A glycine, with no side chain to offer, leaves a gap among the larger residues of one helix in this bacterial type II toxin of the RelE/ParE family. That helix, its neighbor and a nearby strand formed the site for a nanobody. All structures and binding outcomes described here were computed, not measured.

Target toxin: MKPLRFVGSSLDDLRSMPATVRHALGIELMTVQYGGEPRDFKPMKAVGADAYEIRYRDIHGAFRVIYVARLADAVYVLHAFQKKTQKTPKSDIDLAARRYKSIGE

Starting nanobody: QVKLEESGGGLVQAGRSLRLSCAASEHLDDSYALGWFRQAPGKERESVAVIIELFGLTSYADSVKGRFTISRDNAKKTLYLQMNSLKPEDTAVYYCAARDSEAGGFDSWGQGTQVTVSS

Backbone model:
Amino acid sequence: MKPLRFVGSSLDDLRSMPATVRHALGIELMTVQYGGEPRDFKPMKAVGADAYEIRYRDIHGAFRVIYVARLADAVYVLHAFQKKTQKTPKSDIDLAARRYKSIGE
Amino acid sequence: QVKLEESGGGLVQAGRSLRLSCAASEHLDDSYALGWFRQAPGKERESVAVIIELFGLTSYADSVKGRFTISRDNAKKTLYLQMNSLKPEDTAVYYCAARDSEAGGFDSWGQGTQVTVSS
Repeated sequence: MKPLRFVGSSLDDLRSMPATVRHALGIELMTVQYGGEPRDFKPMKAVGADAYEIRYRDIHGAFRVIYVARLADAVYVLHAFQKKTQKTPKSDIDLAARRYKSIGE
Repeated sequence: QVKLEESGGGLVQAGRSLRLSCAASEHLDDSYALGWFRQAPGKERESVAVIIELFGLTSYADSVKGRFTISRDNAKKTLYLQMNSLKPEDTAVYYCAARDSEAGGFDSWGQGTQVTVSS
């Protein structure tokens, strides 16, 4: 099972979410750590090659986790946020893309 | 870095119970993950039970599921392992550990406490 690594403020951003949301996202991230697929996810080509977005929704709203799992050493959590609009805002995409680039440095 | 010290180990008959305690120098609820690990003679250290505080998840090794329970008391700064229905194969040195680092593994470890289960 690969460890999780948190880039930038992504750990603190997850800590700010409701406990039930953190629990649900944690189950999905654990699935990725074992090499499986989350229940609801999509490619995020604008962020980088092999970047994906976990999608989760409950009574608190819509939540997203952008991650990379292709690296052998870890699953990298690039960005976690609550989606306030139907489209992922460009600012969240750009932040995740910057963090994606930083894991190669 | 949190300092950890295990206690409660000893010799116990198979089928009986034992409760391990791990005293911490700092509050445990600030850690990303807390865990109990064990190492039997001639074997690698293995995960026994882990609490992932961030996600409110608990995981157990298959060999201990239904028999062992990890818990904590933040007021006492103590992590516990309740070990029921002990078997001779549970004989090992037991370590508590904490992970505060974003960068992967457990980085704070106790010195260990011996658990010996006799038939």

Numbering is sequential along each chain, not by an antibody scheme, and substitutions are always in the nanobody. At the start, its CDR2 lay across the helices, with L54 against the toxin's F6, L11, L14 and R15, F55 against L4, R22, L29 and that glycine, G26, and L57 against H23, G26 and I27. The backbone at 54 and 55 hydrogen-bonded to the toxin's R22 and H23, respectively. Y32 of CDR1 touched the toxin's F6, while CDR3 ran beside the strand. This design served as the first lead.

The first variant, F to N at position 55 with G to D at position 56, was predicted to bind far worse. It could not be placed reliably on the toxin. Asparagine is probably a poor replacement for a ring lying among the toxin's L4, G26 and L29, though the new charge near H23 may also have mattered.

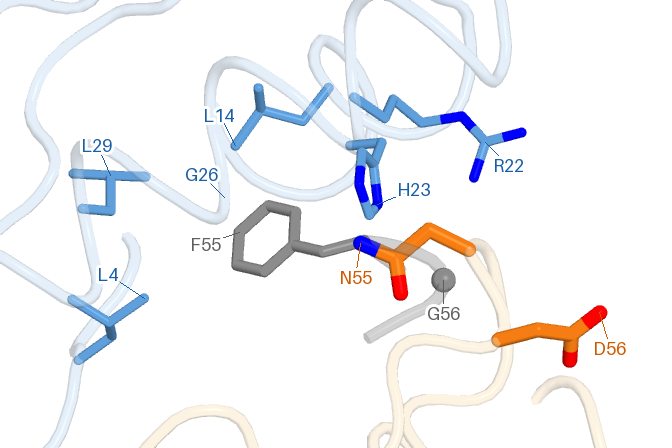
F to N at 55 and G to D at 56, laid onto the earlier pose near the toxin's L4, H23, G26 and L29, with old side chains gray, new ones orange and toxin residues blue. Throughout, dashed lines are the polar contacts of just the one model drawn; the text counts only contacts that most of the models share.

L to V at position 54 with F to Y at position 55 was expected to give a much weaker binder. No dependable pose emerged. Valine has less reach toward the toxin's L11 and L14, and tyrosine brings a hydroxyl into greasy surroundings, so either could have been responsible.

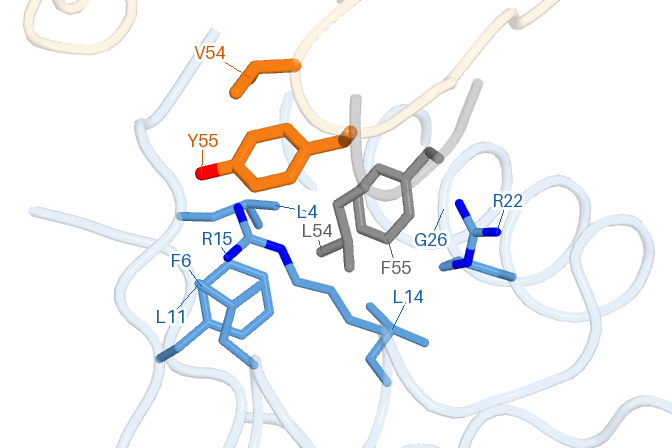
L to V at 54 and F to Y at 55, with the toxin's L11, L14 and G26.

Combining F to L at position 55 with L to T at position 57 was predicted to destabilize the complex greatly. The binding mode became uncertain. Both substitutions reduced the nonpolar surface available to cover the toxin's G26, a plausible cause.

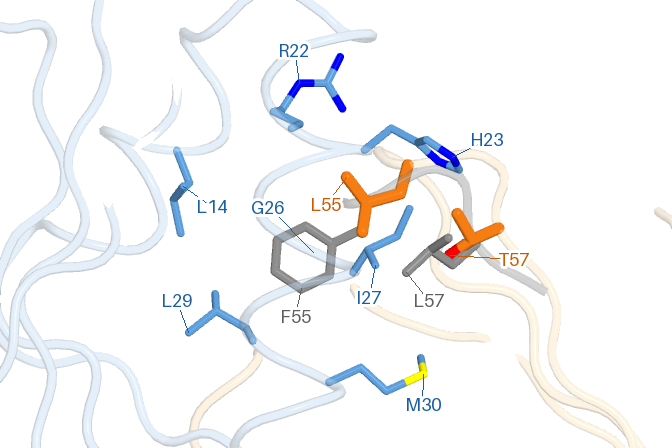
F to L at 55 and L to T at 57, laid onto the earlier pose by the toxin's G26, I27 and L29.

With L to V at position 54 and G to L at position 104, the nanobody was predicted to bind much worse. Its placement was unresolved. The glycine had only grazed the toxin's P3 and R5, and leucine might have crowded them, but the shortened side chain at 54 was equally suspect.

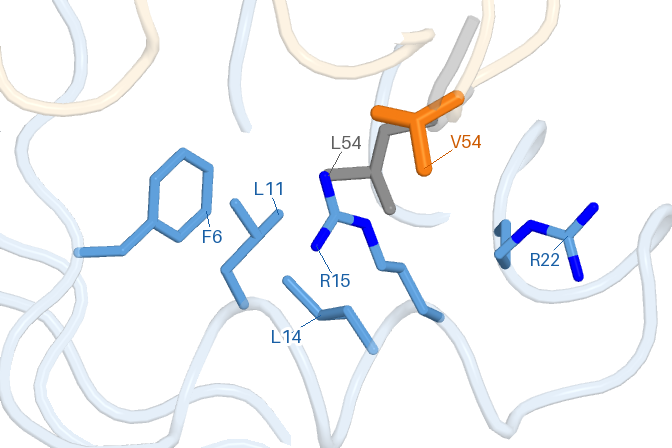
L to V at 54, with the toxin's F6, L11 and L14.

L to T at position 54 alongside L to F at position 57 was expected to make a far weaker binder. There was no trustworthy complex to inspect. Threonine is short and polar for the patch around the toxin's L11 and L14, and phenylalanine may have fitted awkwardly against I27.

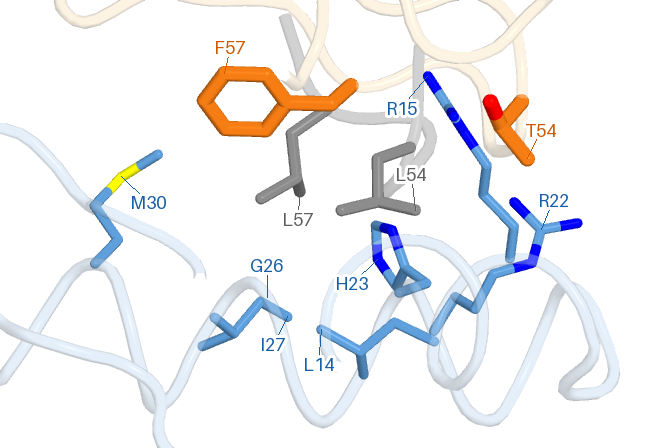
L to T at 54 and L to F at 57, laid onto the earlier pose near the toxin's L14, H23 and I27.

The pairing of Y to E at position 32 and L to Y at position 57 was predicted to destabilize the complex severely. Docking was inconclusive. An acid replaced the ring touching the toxin's F6 while a bulky ring arrived beside H23 and I27, and their effects could not be separated.

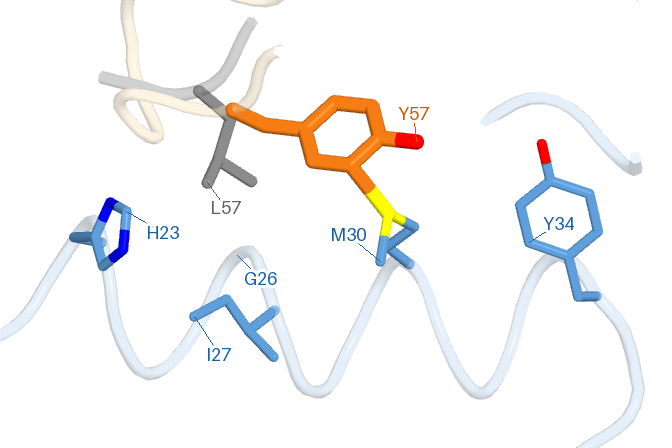
L to Y at 57, with the toxin's H23, I27 and M30.

A variant carrying L to W at position 54 and E to F at position 102 was predicted to bind far worse. It found no convincing orientation. Both original residues had touched the toxin's L11, and two large rings may have been more than that area could hold.

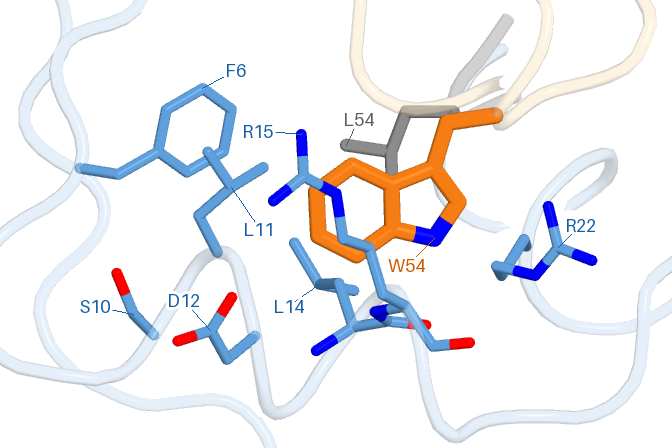
L to W at 54, laid onto the earlier pose among the toxin's F6, L11 and R15.

L to E at position 54, on its own, was expected to yield a much weaker binder. This alone was enough to leave the pose in doubt. Although the toxin's R15 was close, the cost of burying a carboxylate against F6, L11 and L14 presumably outweighed any attraction.

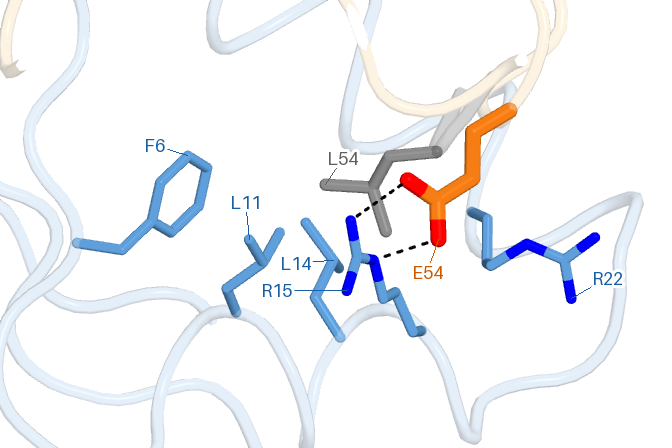
L to E at 54, with the toxin's F6, L11, L14 and R15.

F to Y at position 55 together with R to V at position 99 was predicted to destabilize the complex greatly. No reliable arrangement was found. Besides the added hydroxyl at 55, valine could not supply the arginine's hydrogen bond to the backbone of the toxin's L4.

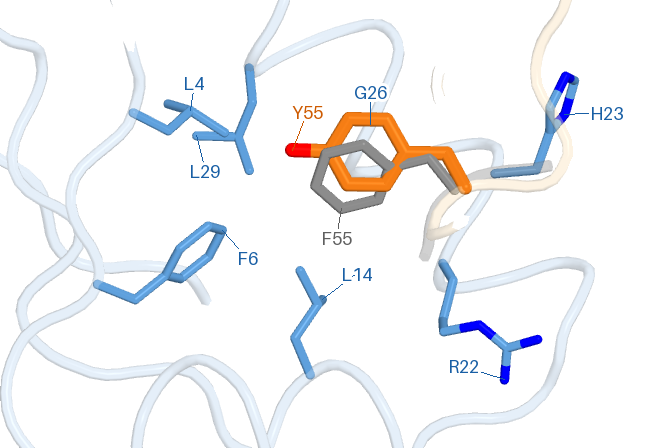
F to Y at 55, with the toxin's L4, G26 and L29.

F to Y at position 55, now with R to Q at position 99, was predicted to bind much worse. The pose stayed uncertain even though glutamine can donate hydrogen bonds. Every variant containing Y55 had fared this way, which suggested the hydroxyl was unwelcome, though it was never tested alone.

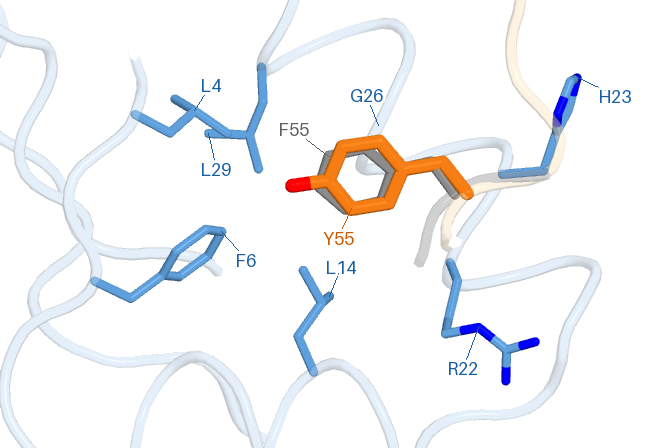
F to Y at 55, beside the toxin's L4, R22 and L29.

G to L at position 56 with L to I at position 57 was predicted to bind better, and became the current lead. Where glycine had merely brushed the toxin's H23, leucine rested against A19 and R22 and made a backbone hydrogen bond to H23. I57 kept the contact with I27 but left H23 and G26.

The nanobody also shifted. Its D30 formed a salt bridge with the toxin's R15, its R99 reached M1, and its S101 paired backbone to backbone with L4. Meanwhile, its Y32 and L54 left the toxin's F6, and L54 also left L14. Covering more helix probably helped, but the shift made credit hard to assign.

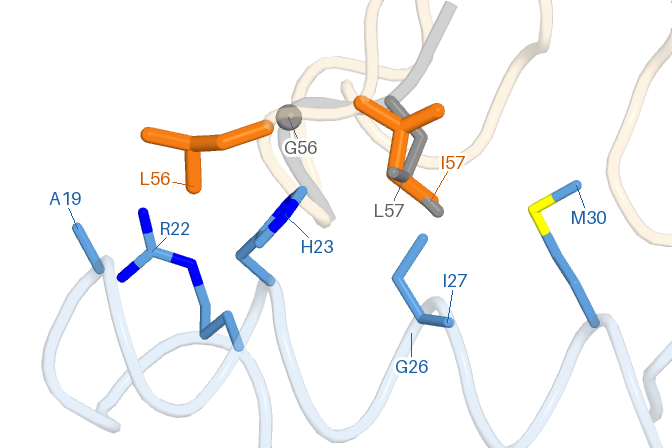
G to L at 56 and L to I at 57, with the toxin's A19, R22, H23 and I27.

D to N at position 100 with G to R at position 104 was expected to give a far stronger binder, and both were carried forward. Glycine had by now only skimmed the toxin's M1, whereas arginine lay against P3 and hydrogen-bonded to the backbone of A72, a task suited to its long stem and polar tip. Position 100 made no lasting contact in either form, although removing its charge could have contributed indirectly.

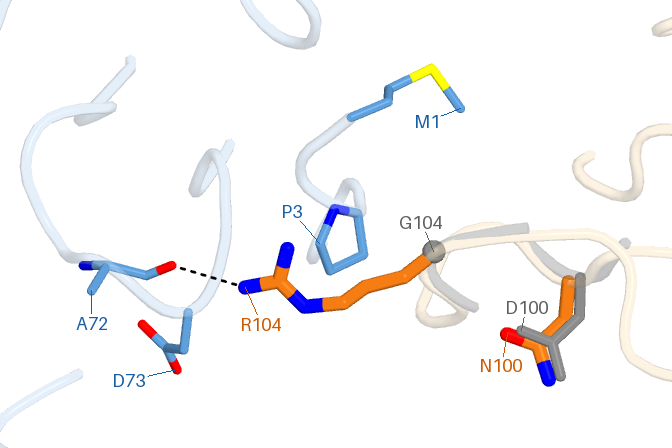
D to N at 100 and G to R at 104, with the toxin's M1, P3, A72 and D73.

S to L at position 101 was predicted to stabilize the complex, and joined the current lead. The backbone pairing with the toxin's L4 survived, and leucine added a nonpolar contact with F6. Next door, the nanobody's E102 gained contacts with L4 and F6 and a hydrogen bond to the F6 backbone. A closer fit along the strand apparently outweighed F55 leaving the toxin's R22 and R104 losing its bond to A72.

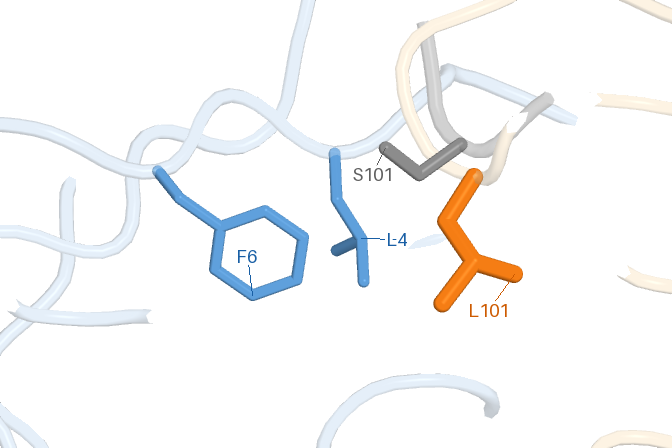
S to L at 101, with the toxin's L4 and F6.

S to E at position 31 with E to F at position 102 was predicted to bind far worse than the current lead. Serine had been at the fringe of the toxin's L11 and R15. E31 made a salt bridge to R15, but the nanobody's D29 lost its own, and L54 lost contact with that arginine. F102 still touched the toxin's L4 and F6 but gave up the hydrogen bonds to R5 and F6, and L101 came away from F6. Loosening along the strand seemed the likelier cause.

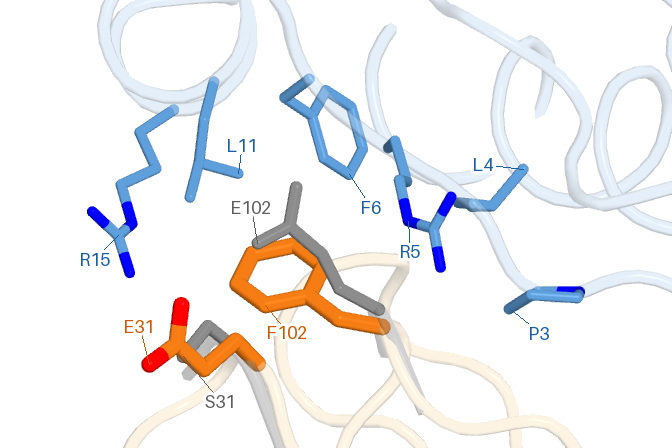
S to E at 31 and E to F at 102, with the toxin's L4, R5, F6 and R15.

F to D at position 55 plus L to M at position 56 was predicted to destabilize the complex severely. The nanobody no longer had a well-defined position. Methionine might have matched leucine against the toxin's A19 and R22, so I suspected the charge introduced beside L4 and L29.

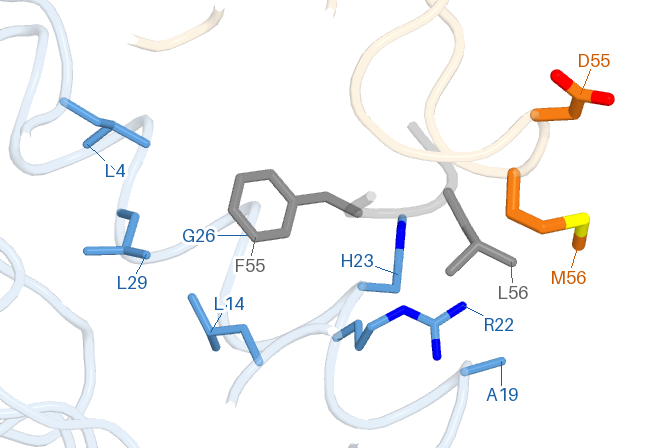
F to D at 55 and L to M at 56, laid onto the earlier pose near the toxin's L4, A19, R22 and L29.

S to D at position 31 with I to L at position 57 was predicted to bind about as well as the current lead, which was retained. D31 touched the toxin's L11 and formed a salt bridge with R15. L57 exchanged the toxin's M30 for H23 and G26 while keeping I27, and the nanobody's E102 lost contact with L4. The new bridge may have added little because R15 already had acidic partners.

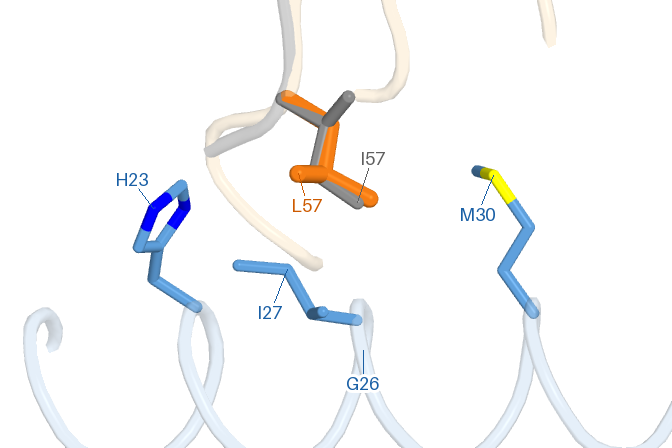
I to L at 57, with the toxin's H23, G26, I27 and M30.

I to S at position 57 with L to M at position 101 was expected to produce a much weaker binder. Serine lost the toxin's I27 and only grazed H23 and M30. Methionine kept the backbone pairing but lay against L4 instead of F6, while the nanobody's E102 lost its contacts with both and its bond to the F6 backbone. The hold on helix and strand had thinned together.

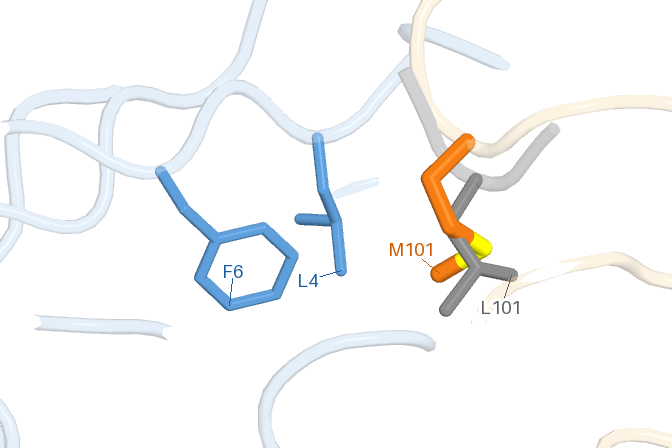
L to M at 101, with the toxin's L4 and F6.

L to Y at position 54 with E to L at position 102 was predicted to bind far worse. Tyrosine actually added contact with the toxin's L14, as did F55, and hydrogen-bonded to the backbone of L11 and R15. However, L102 kept only a contact with F6 and none of the glutamate's hydrogen bonds. The nanobody's D29 salt bridge and D30 contact with R15 also went, as did L56's contact with R22. The local gains apparently could not offset these wider losses.

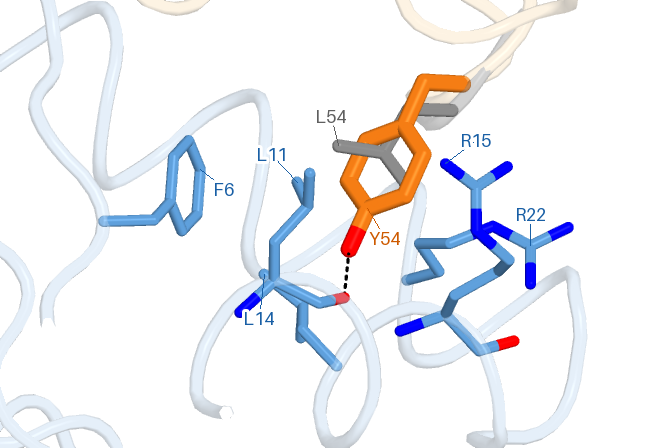
L to Y at 54, with the toxin's L11, L14 and R15.

The best design overall carried G to L at 56, L to I at 57, D to N at 100, S to L at 101 and G to R at 104. It was predicted to bind far better than the start, with a confidently modelled interface.

Final nanobody: QVKLEESGGGLVQAGRSLRLSCAASEHLDDSYALGWFRQAPGKERESVAVIIELFLITSYADSVKGRFTISRDNAKKTLYLQMNSLKPEDTAVYYCAARNLEARGFDSWGQGTQVTVSS

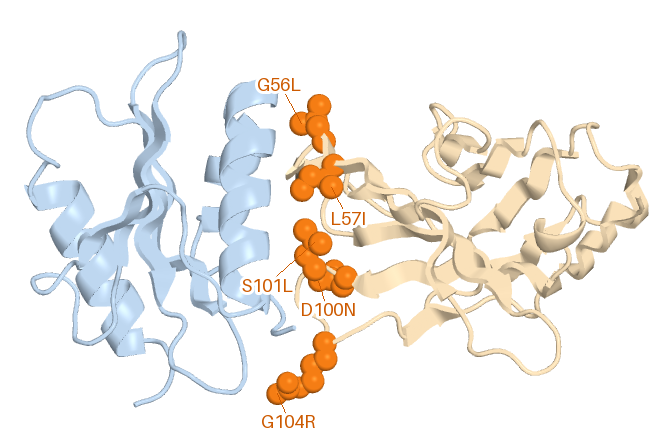
The whole final complex, with the toxin pale blue, the nanobody pale orange and side chains that differ from the start as orange spheres.

For this toxin, the predictions favor a nonpolar CDR2 across the helices: leucine at 54 against the toxin's L11 and R15, phenylalanine at 55 over L4, G26 and L29, leucine at 56 against A19 and R22, and isoleucine or leucine at 57 against I27. Along the strand, they favor a CDR3 that pairs with the L4 backbone, with leucine at 101 against F6, glutamate at 102 hydrogen-bonding to R5 and F6, and arginine at 104, tested only with asparagine at 100, against P3. Aspartates at 29 and 30 complement the toxin's R15, while a further acid at 31 brought no evident benefit.

The predictions disfavor charge at 54 most directly. They also argue against other replacements at 54 or 55, small polar or aromatic residues at 57, and hydrophobic residues at 102, although that evidence came from paired substitutions.